Refining a minibinder against a Prevotella nucleotidyltransferase domain

The target is a nucleotidyltransferase domain-containing protein from Prevotella, and the sequence used here may be just one domain of it. Its site combines a helix bearing aromatic and acidic side chains, a neighboring strand with backbone available for hydrogen bonds, and nearby loops.

Target sequence: MEARLYGSEARGDARPDSDIDLLILVDQPTVTGKDEDAIFAPLYQLELQSGVIINPLIIPKSQWGANVSPFYINVENEGVVL

Starting minibinder, 75 residues: MRRRVENMARFVKFLLRMLKEKGVDPEELEFFREEFRALRRAFAAIPDDDDEGLEIIREEFKELKRELRDLLRAQ

Backbone model:
């Protein structure tokens, strides 16, 4: 499993109250609700502790880059691998 | 765009479950569940090619998420 920042935090132009946009690439070819809950739970705890908003986008790694879209290009160019 | 909205909506649903587990007033929980259902109905009505509409509904789900997070932090 791999995580990357994108959006304003990745560009370095985030305001102090900006959301954290997080791309999560999972190894399995499909994502179940149980898989999502396992990802959401630790993020929820971080939101409670820190007061920031975290916006996860969960995509199977095998699907990332299958379509070359403006969004894909932007994340590949500016995203920060964590 | 549609996947980003779907992921936001699923996180909101997750937070509603957390509120239930914390024993929030059932009337208050139902208020937020109704709001979530209304947003899902609005989302379902947005065509795939309406990028502005999808961004607006994503922001609305995000606002609901923020409200639920604030309530959870107050528990």
């Amino acid at each position: 499993m791999e995580a990357r920042l994108y959006g304003s935090e990745a560009r370095g132009d985030a305001r102090p109250d900006s959301d954290i946009d997080l791309l999560i690439l999972v190894d399995q070819p499909t994502v179940t609700g149980k898989d999502e809950d396992a990802i959401f739970a630790p993020l929820y705890q971080l939101e409670l502790q820190s007061g920031v908003i975290i916006n996860p986008l969960i995509i199977p790694k095998s699907q990332w880059g299958a379509n070359v879209s403006p969004f894909y290009i932007n994340v590949e160019n500016e995203g920060v691998v964590l | 765009m549609r996947r980003r909205v779907e992921n936001m909506a699923r996180f909101v649903k997750f937070l509603l479950r957390m509120l239930k587990e914390k024993g929030v007033d059932p009337e208050e929980l139902e208020f937020f569940r109704e709001e979530f259902r209304a947003l899902r109905r609005a989302f379902a009505a947005i065509p795939d090619d309406d990028d502005e509409g999808l961004e607006i509904i994503r922001e609305e789900f995000k606002e609901l998420k923020r409200e639920l997070r604030d309530l959870l932090r107050a528990q």

All structures and shifts in binding described here are computed, and none has been checked by experiment.

The binder's first helix lays Phe11 and Phe14 against the target's Phe40 and Tyr44. Its third helix offers lysines and arginines to the target's Asp19, Glu47 and nearby backbone. Each mutant is made from the working design, initially the starting sequence, and compared with it.

The first mutant changes Arg10 to Lys and Arg73 to Glu, and predicted binding stays about the same. Lysine keeps the positive charge and the salt bridge to the target's Glu36. Glu73 still touches the target's Leu48 but loses the hydrogen bond to its backbone, while the binder's Arg69 gains a salt bridge to the target's Glu47, which may compensate. Neither change is kept.

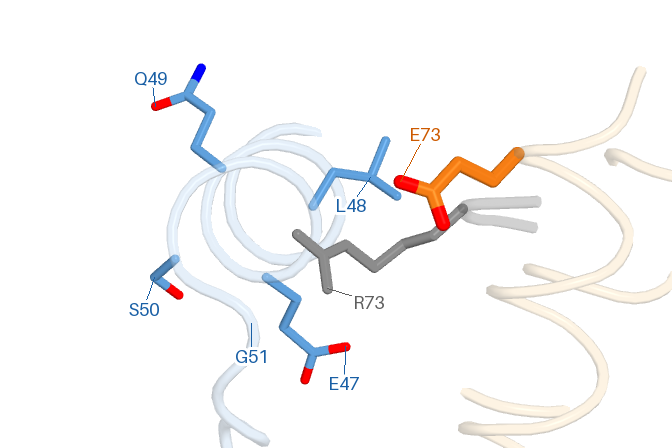
Arg73 to Glu, with the old side chain in gray, the new one in orange and target residues Glu47 through Gly51 in blue. Dashes in these pictures mark polar contacts in a single prediction; some don't hold up in repeat predictions, and the text doesn't count them.

Changing Met8 to Gln has a neutral predicted effect. A hydrogen bond to the target's Asn55 replaces packing against that residue, apparently an even trade, and Met8 stays.

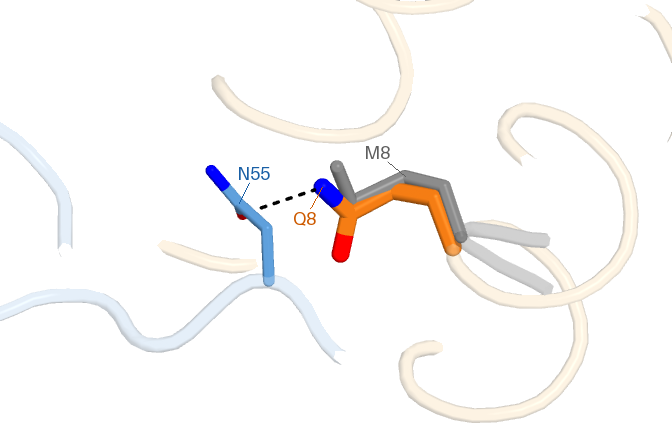
Met8 to Gln beside the target's Asn55.

With Arg10 to Tyr and Arg73 to Gln, the modelled interface deteriorates. Gln73 preserves the arginine's contacts with the target's Leu48. Tyr10 still lies against the target's Glu36 and Phe40 but cannot form the salt bridge. Since lysine is tolerated here, the missing charge is the likelier cause. The pair is discarded.

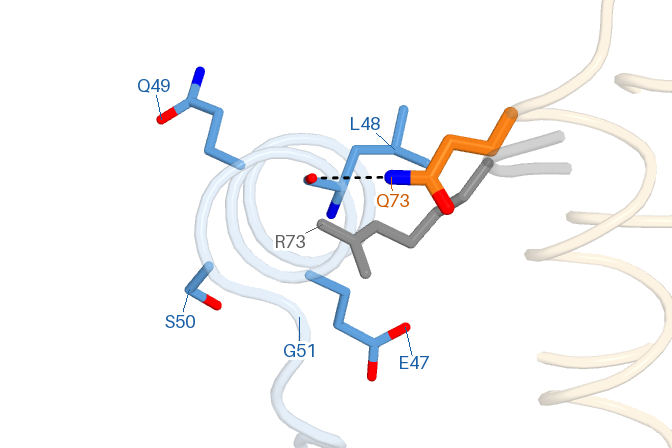
Arg73 to Gln near the target's Leu48 and its neighbors.

The next mutant combines Leu15 to Val, Arg69 to His and Arg73 to Phe, and is about as likely to bind, by the model. Val15 still reaches the target's Tyr44. Hydrogen bonds to the target backbone at Leu48, Gly51 and Val52 disappear, but His69 settles against the target helix and hydrogen bonds to its Glu47, perhaps offsetting the loss. The working design stands.

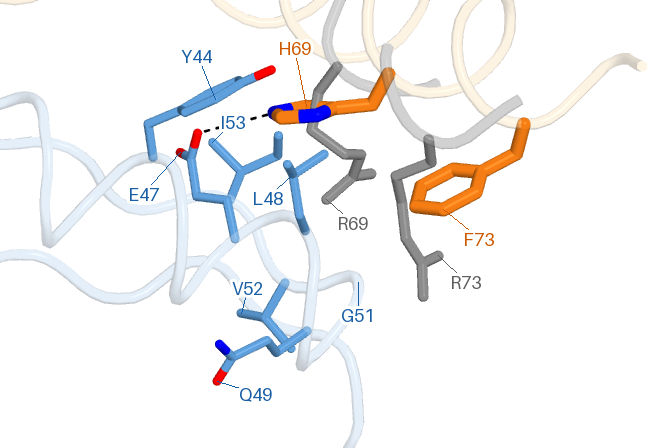
Arg69 to His and Arg73 to Phe, with target residues including Tyr44, Glu47, Leu48 and Gly51.

Arg69 to Lys leaves the modelled interface about as good as before. Lysine also donates hydrogen bonds to the backbone of the target's Gly51 and Val52, while its packing shifts to Glu47. The arginine is retained.

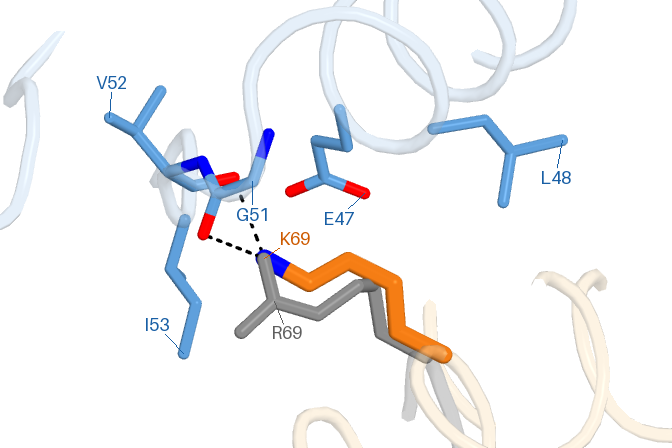
Arg69 to Lys among the target's Glu47, Leu48, Gly51, Val52 and Ile53.

Together, Asn7 to His, Phe14 to Ser and Leu72 to Gln are predicted to weaken binding. The mutant cannot be placed reliably on the target, so its contacts are unknown. In the working design, Asn7 bonds to the backbone of the target's Ile58, and Phe14 and Leu72 both cover the target's Tyr44. Polar replacements plausibly spoil that cover, though no single change can be blamed. All are dropped.

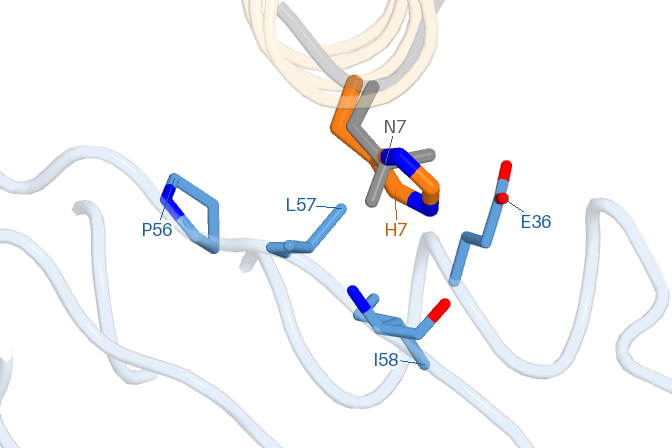
Asn7 to His with the target's Glu36, Pro56, Leu57 and Ile58.

For Arg4 to Lys, the predicted effect is negligible. Lysine keeps contact with the target's Leu57 and adds Phe71, while the binder's Asn7 loses touch with Leu57. The change is not adopted.

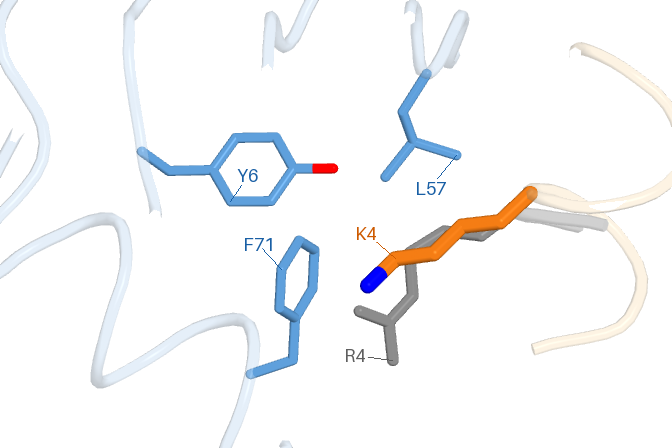
Arg4 to Lys near the target's Tyr6, Leu57 and Phe71.

A mutant carrying Lys62 to Gly and Arg66 to Asn is less likely to bind, by the model. Both original residues form salt bridges with the target's Asp19, and neither replacement can. Leaving that carboxylate unpaired is a likely cost, and glycine may also loosen the helix. The mutant is set aside.

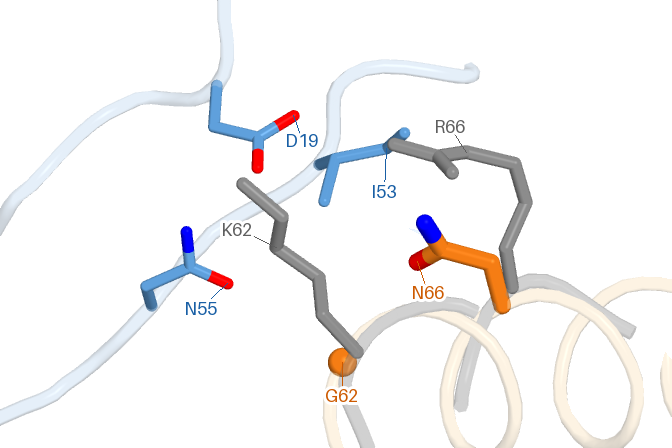
Arg66 to Asn and Lys62 to Gly with the target's Asp19, Ile53 and Asn55.

With Asn7 to Gln and Lys62 to Val, the modelled interface improves. The longer glutamine keeps the backbone hydrogen bond to the target's Ile58, now rests against that residue too, and reaches the target's Glu36 with a new hydrogen bond. Val62 only grazes the target, but the binder's Arg66 still pairs with Asp19, which may make the lysine dispensable. The contacts point toward Gln7, although neither change is tested alone. Both enter the working design.

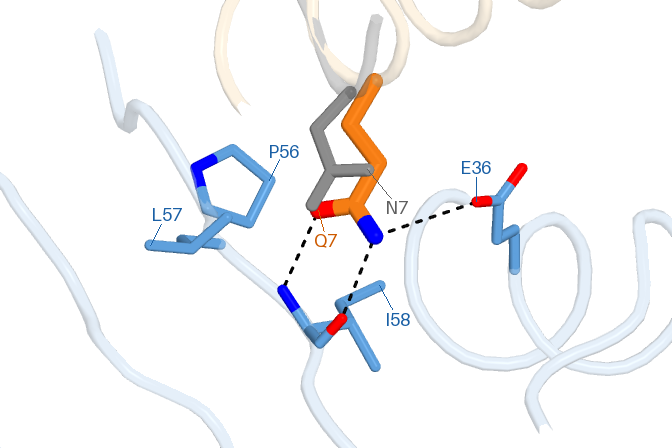
Asn7 to Gln with the target's Glu36, Pro56, Leu57 and Ile58.

Next come Leu15 to Phe and Phe36 to His, and the predicted effect is positive. The larger ring at position 15 meets the target's Glu47 as well as Tyr44, and the binder's Leu72 gains contact with the target's Leu48. Fuller packing along the target helix may be the reason. Binder position 36 makes no lasting target contact with either side chain, but could act indirectly. Both changes are kept.

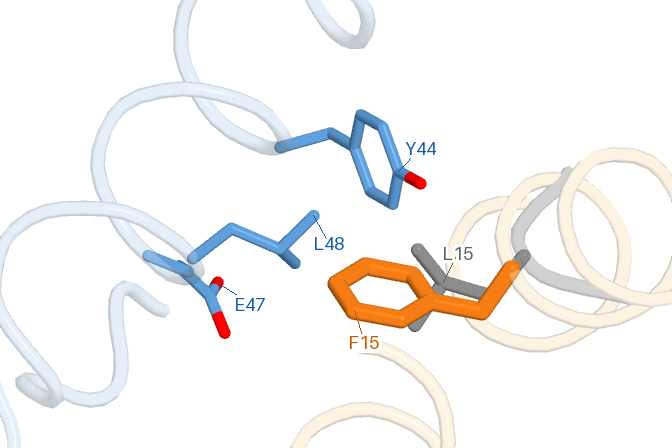
Leu15 to Phe beside the target's Tyr44, Glu47 and Leu48.

Changing Phe11 to Leu and Phe14 to Leu is predicted to weaken binding greatly, and no dependable bound arrangement emerges. The original rings share the target's Phe40 and Tyr44, with Phe11 extending to Leu43 and Pro56, and Phe14 to Asp37 and Ala41. Leucine is hydrophobic too, so the loss suggests that this patch needs the size or flat shape of a ring at one or both positions. The phenylalanines remain.

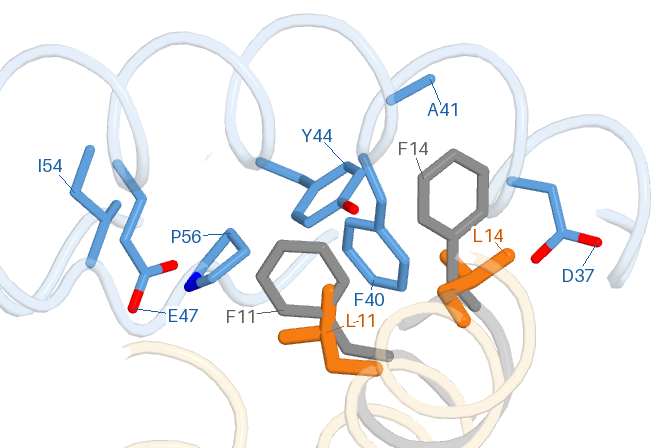
Phe11 to Leu and Phe14 to Leu, with target residues including Phe40, Tyr44 and Pro56.

Met18 to Lys makes no appreciable difference to predicted binding. Either side chain leans on the target's Tyr44, lysine presumably through its hydrocarbon stem. The working design is unchanged.

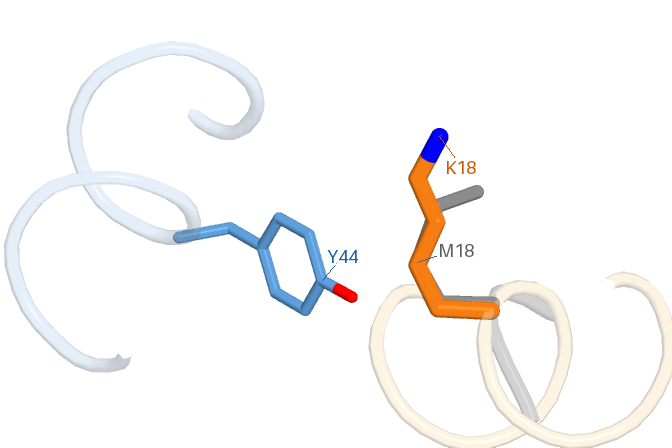
Met18 to Lys beside the target's Tyr44.

The combination of Lys13 to Gly, Met18 to Lys and Glu67 to Arg is predicted to strengthen binding. The contacts do not explain why: binder positions 13 and 67 have no persistent contact with the target, and Lys18, neutral by itself, simply stays against Tyr44. All three changes carry forward.

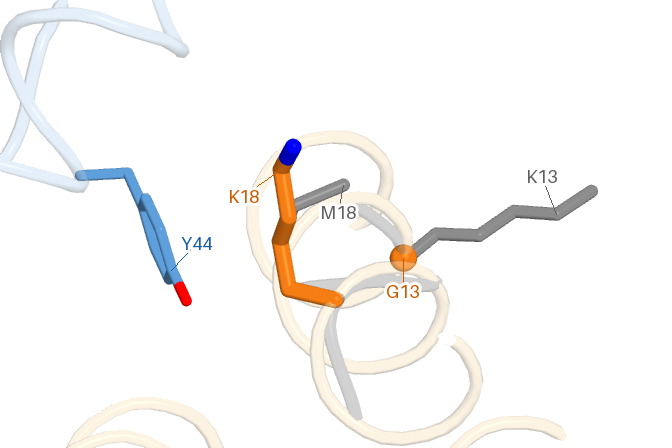
Met18 to Lys and Lys13 to Gly, shown with the target's Tyr44.

For Lys18 to Met, Arg58 to Asp and Arg66 to Trp, the predicted effect is negative. Met18 still meets the target's Tyr44, and Asp58 gives up a faint contact with its Asn55. Trp66 remains against the target's Ile53 but loses the salt bridge to Asp19, as in the earlier mutant lacking Arg66. That is a plausible cause, though the binder's Gln7 and Arg69 also lose hydrogen bonding. New links from the binder's Arg4 to the target's Tyr6 and Asp21 apparently fail to compensate, and the mutant is dropped.

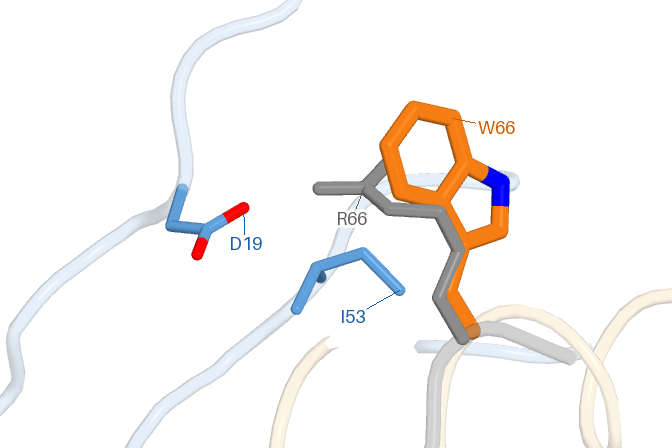
Arg66 to Trp near the target's Asp19 and Ile53.

With Phe14 to His, Arg17 to His and Lys65 to Arg, the modelled interface holds roughly level. His14 preserves the ring contacts with the target's Phe40, Ala41 and Tyr44. His17 loses the salt bridge to the target's Asp37, but the binder's Arg10 takes it up. Arg65 maintains the links to the target's Glu47 and Ile54 and adds a hydrogen bond to Asn55. None of these changes is kept.

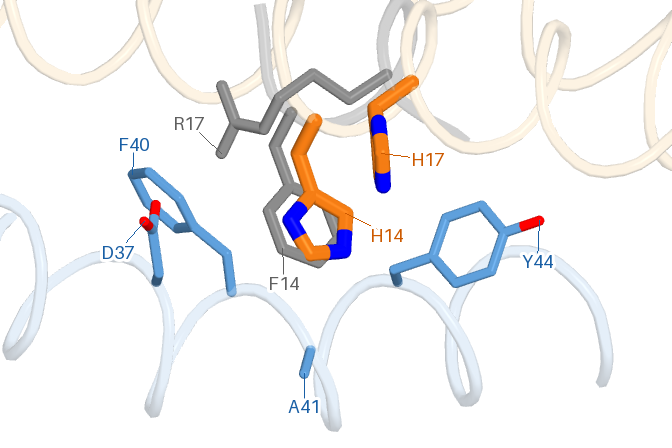
Phe14 to His and Arg17 to His with the target's Asp37, Phe40, Ala41 and Tyr44.

Arg58 to Phe gives a mutant that is more likely to bind, by the model. Where arginine only brushes the target's Asn55, the ring sits against it. Elsewhere, the binder's Met1 gains contact with the target's Phe71, and its Arg4 leaves the target's Leu57. Made alone, this change earns the credit, probably through closer packing, and it joins the working design.

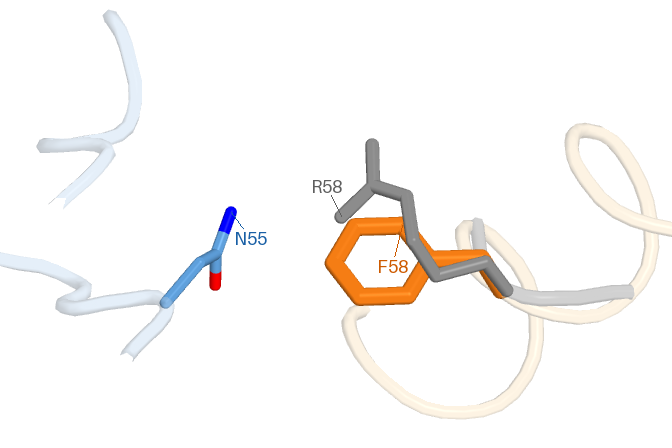
Arg58 to Phe beside the target's Asn55.

Lys18 to Arg leaves predicted binding essentially where it is. Arginine, also long and positive, lies against the target's Tyr44 as lysine does, and the binder's Arg4 regains the target's Leu57. Lys18 stays.

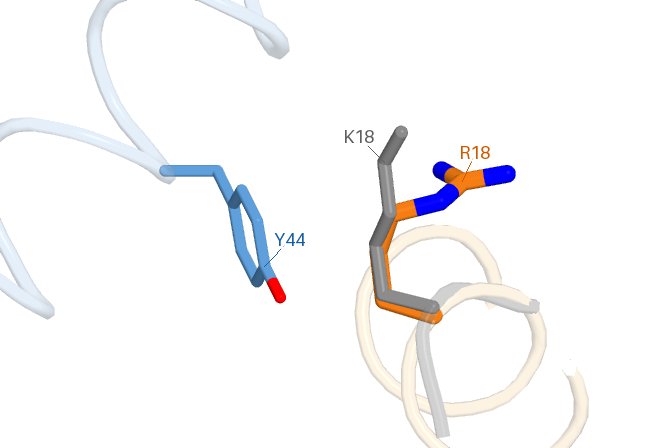
Lys18 to Arg beside the target's Tyr44.

The best design overall carries Asn7 to Gln, Lys13 to Gly, Leu15 to Phe, Met18 to Lys, Phe36 to His, Arg58 to Phe, Lys62 to Val and Glu67 to Arg. Its interface is predicted with confidence, and by the model it is far more likely to bind than the starting design.

Final sequence: MRRRVEQMARFVGFFLRKLKEKGVDPEELEFFREEHRALRRAFAAIPDDDDEGLEIIFEEFVELKRRLRDLLRAQ

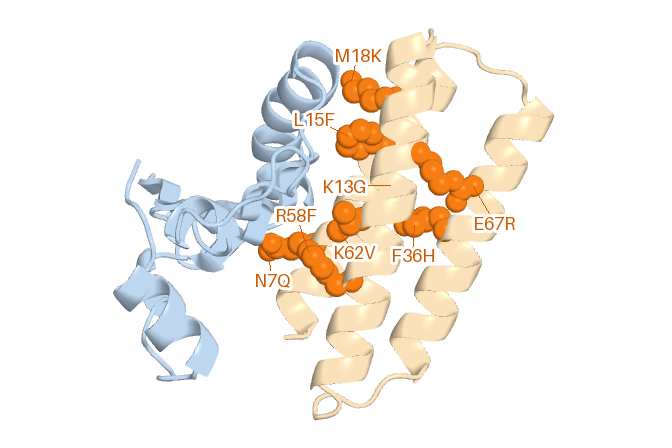
The whole final complex, with the target in pale blue, the binder in pale orange and side chains that differ from the start as orange spheres.

Against this target, the predictions favor an aromatic core at binder positions 11, 14 and 15, covering the helix around the target's Phe40 and Tyr44. Phenylalanine suits all three, and histidine at 14 is tolerated in combination. Leu72 and a long side chain at 18 border this core. Along the target strand, they favor phenylalanine at binder position 58 against Asn55, and glutamine at position 7 bonding to the backbone of the target's Ile58.

Around the core, the predictions favor positive side chains at binder positions 10, 65 and 66, facing the target's Glu36, Glu47 and Asp19 respectively. Positions 69 and 73 accept more varied chemistry. The changes to avoid, all inferred from combined mutants, are replacing the rings at 11 and 14 with smaller nonaromatic side chains, removing the charge at 10, and leaving the target's Asp19 without a positive partner.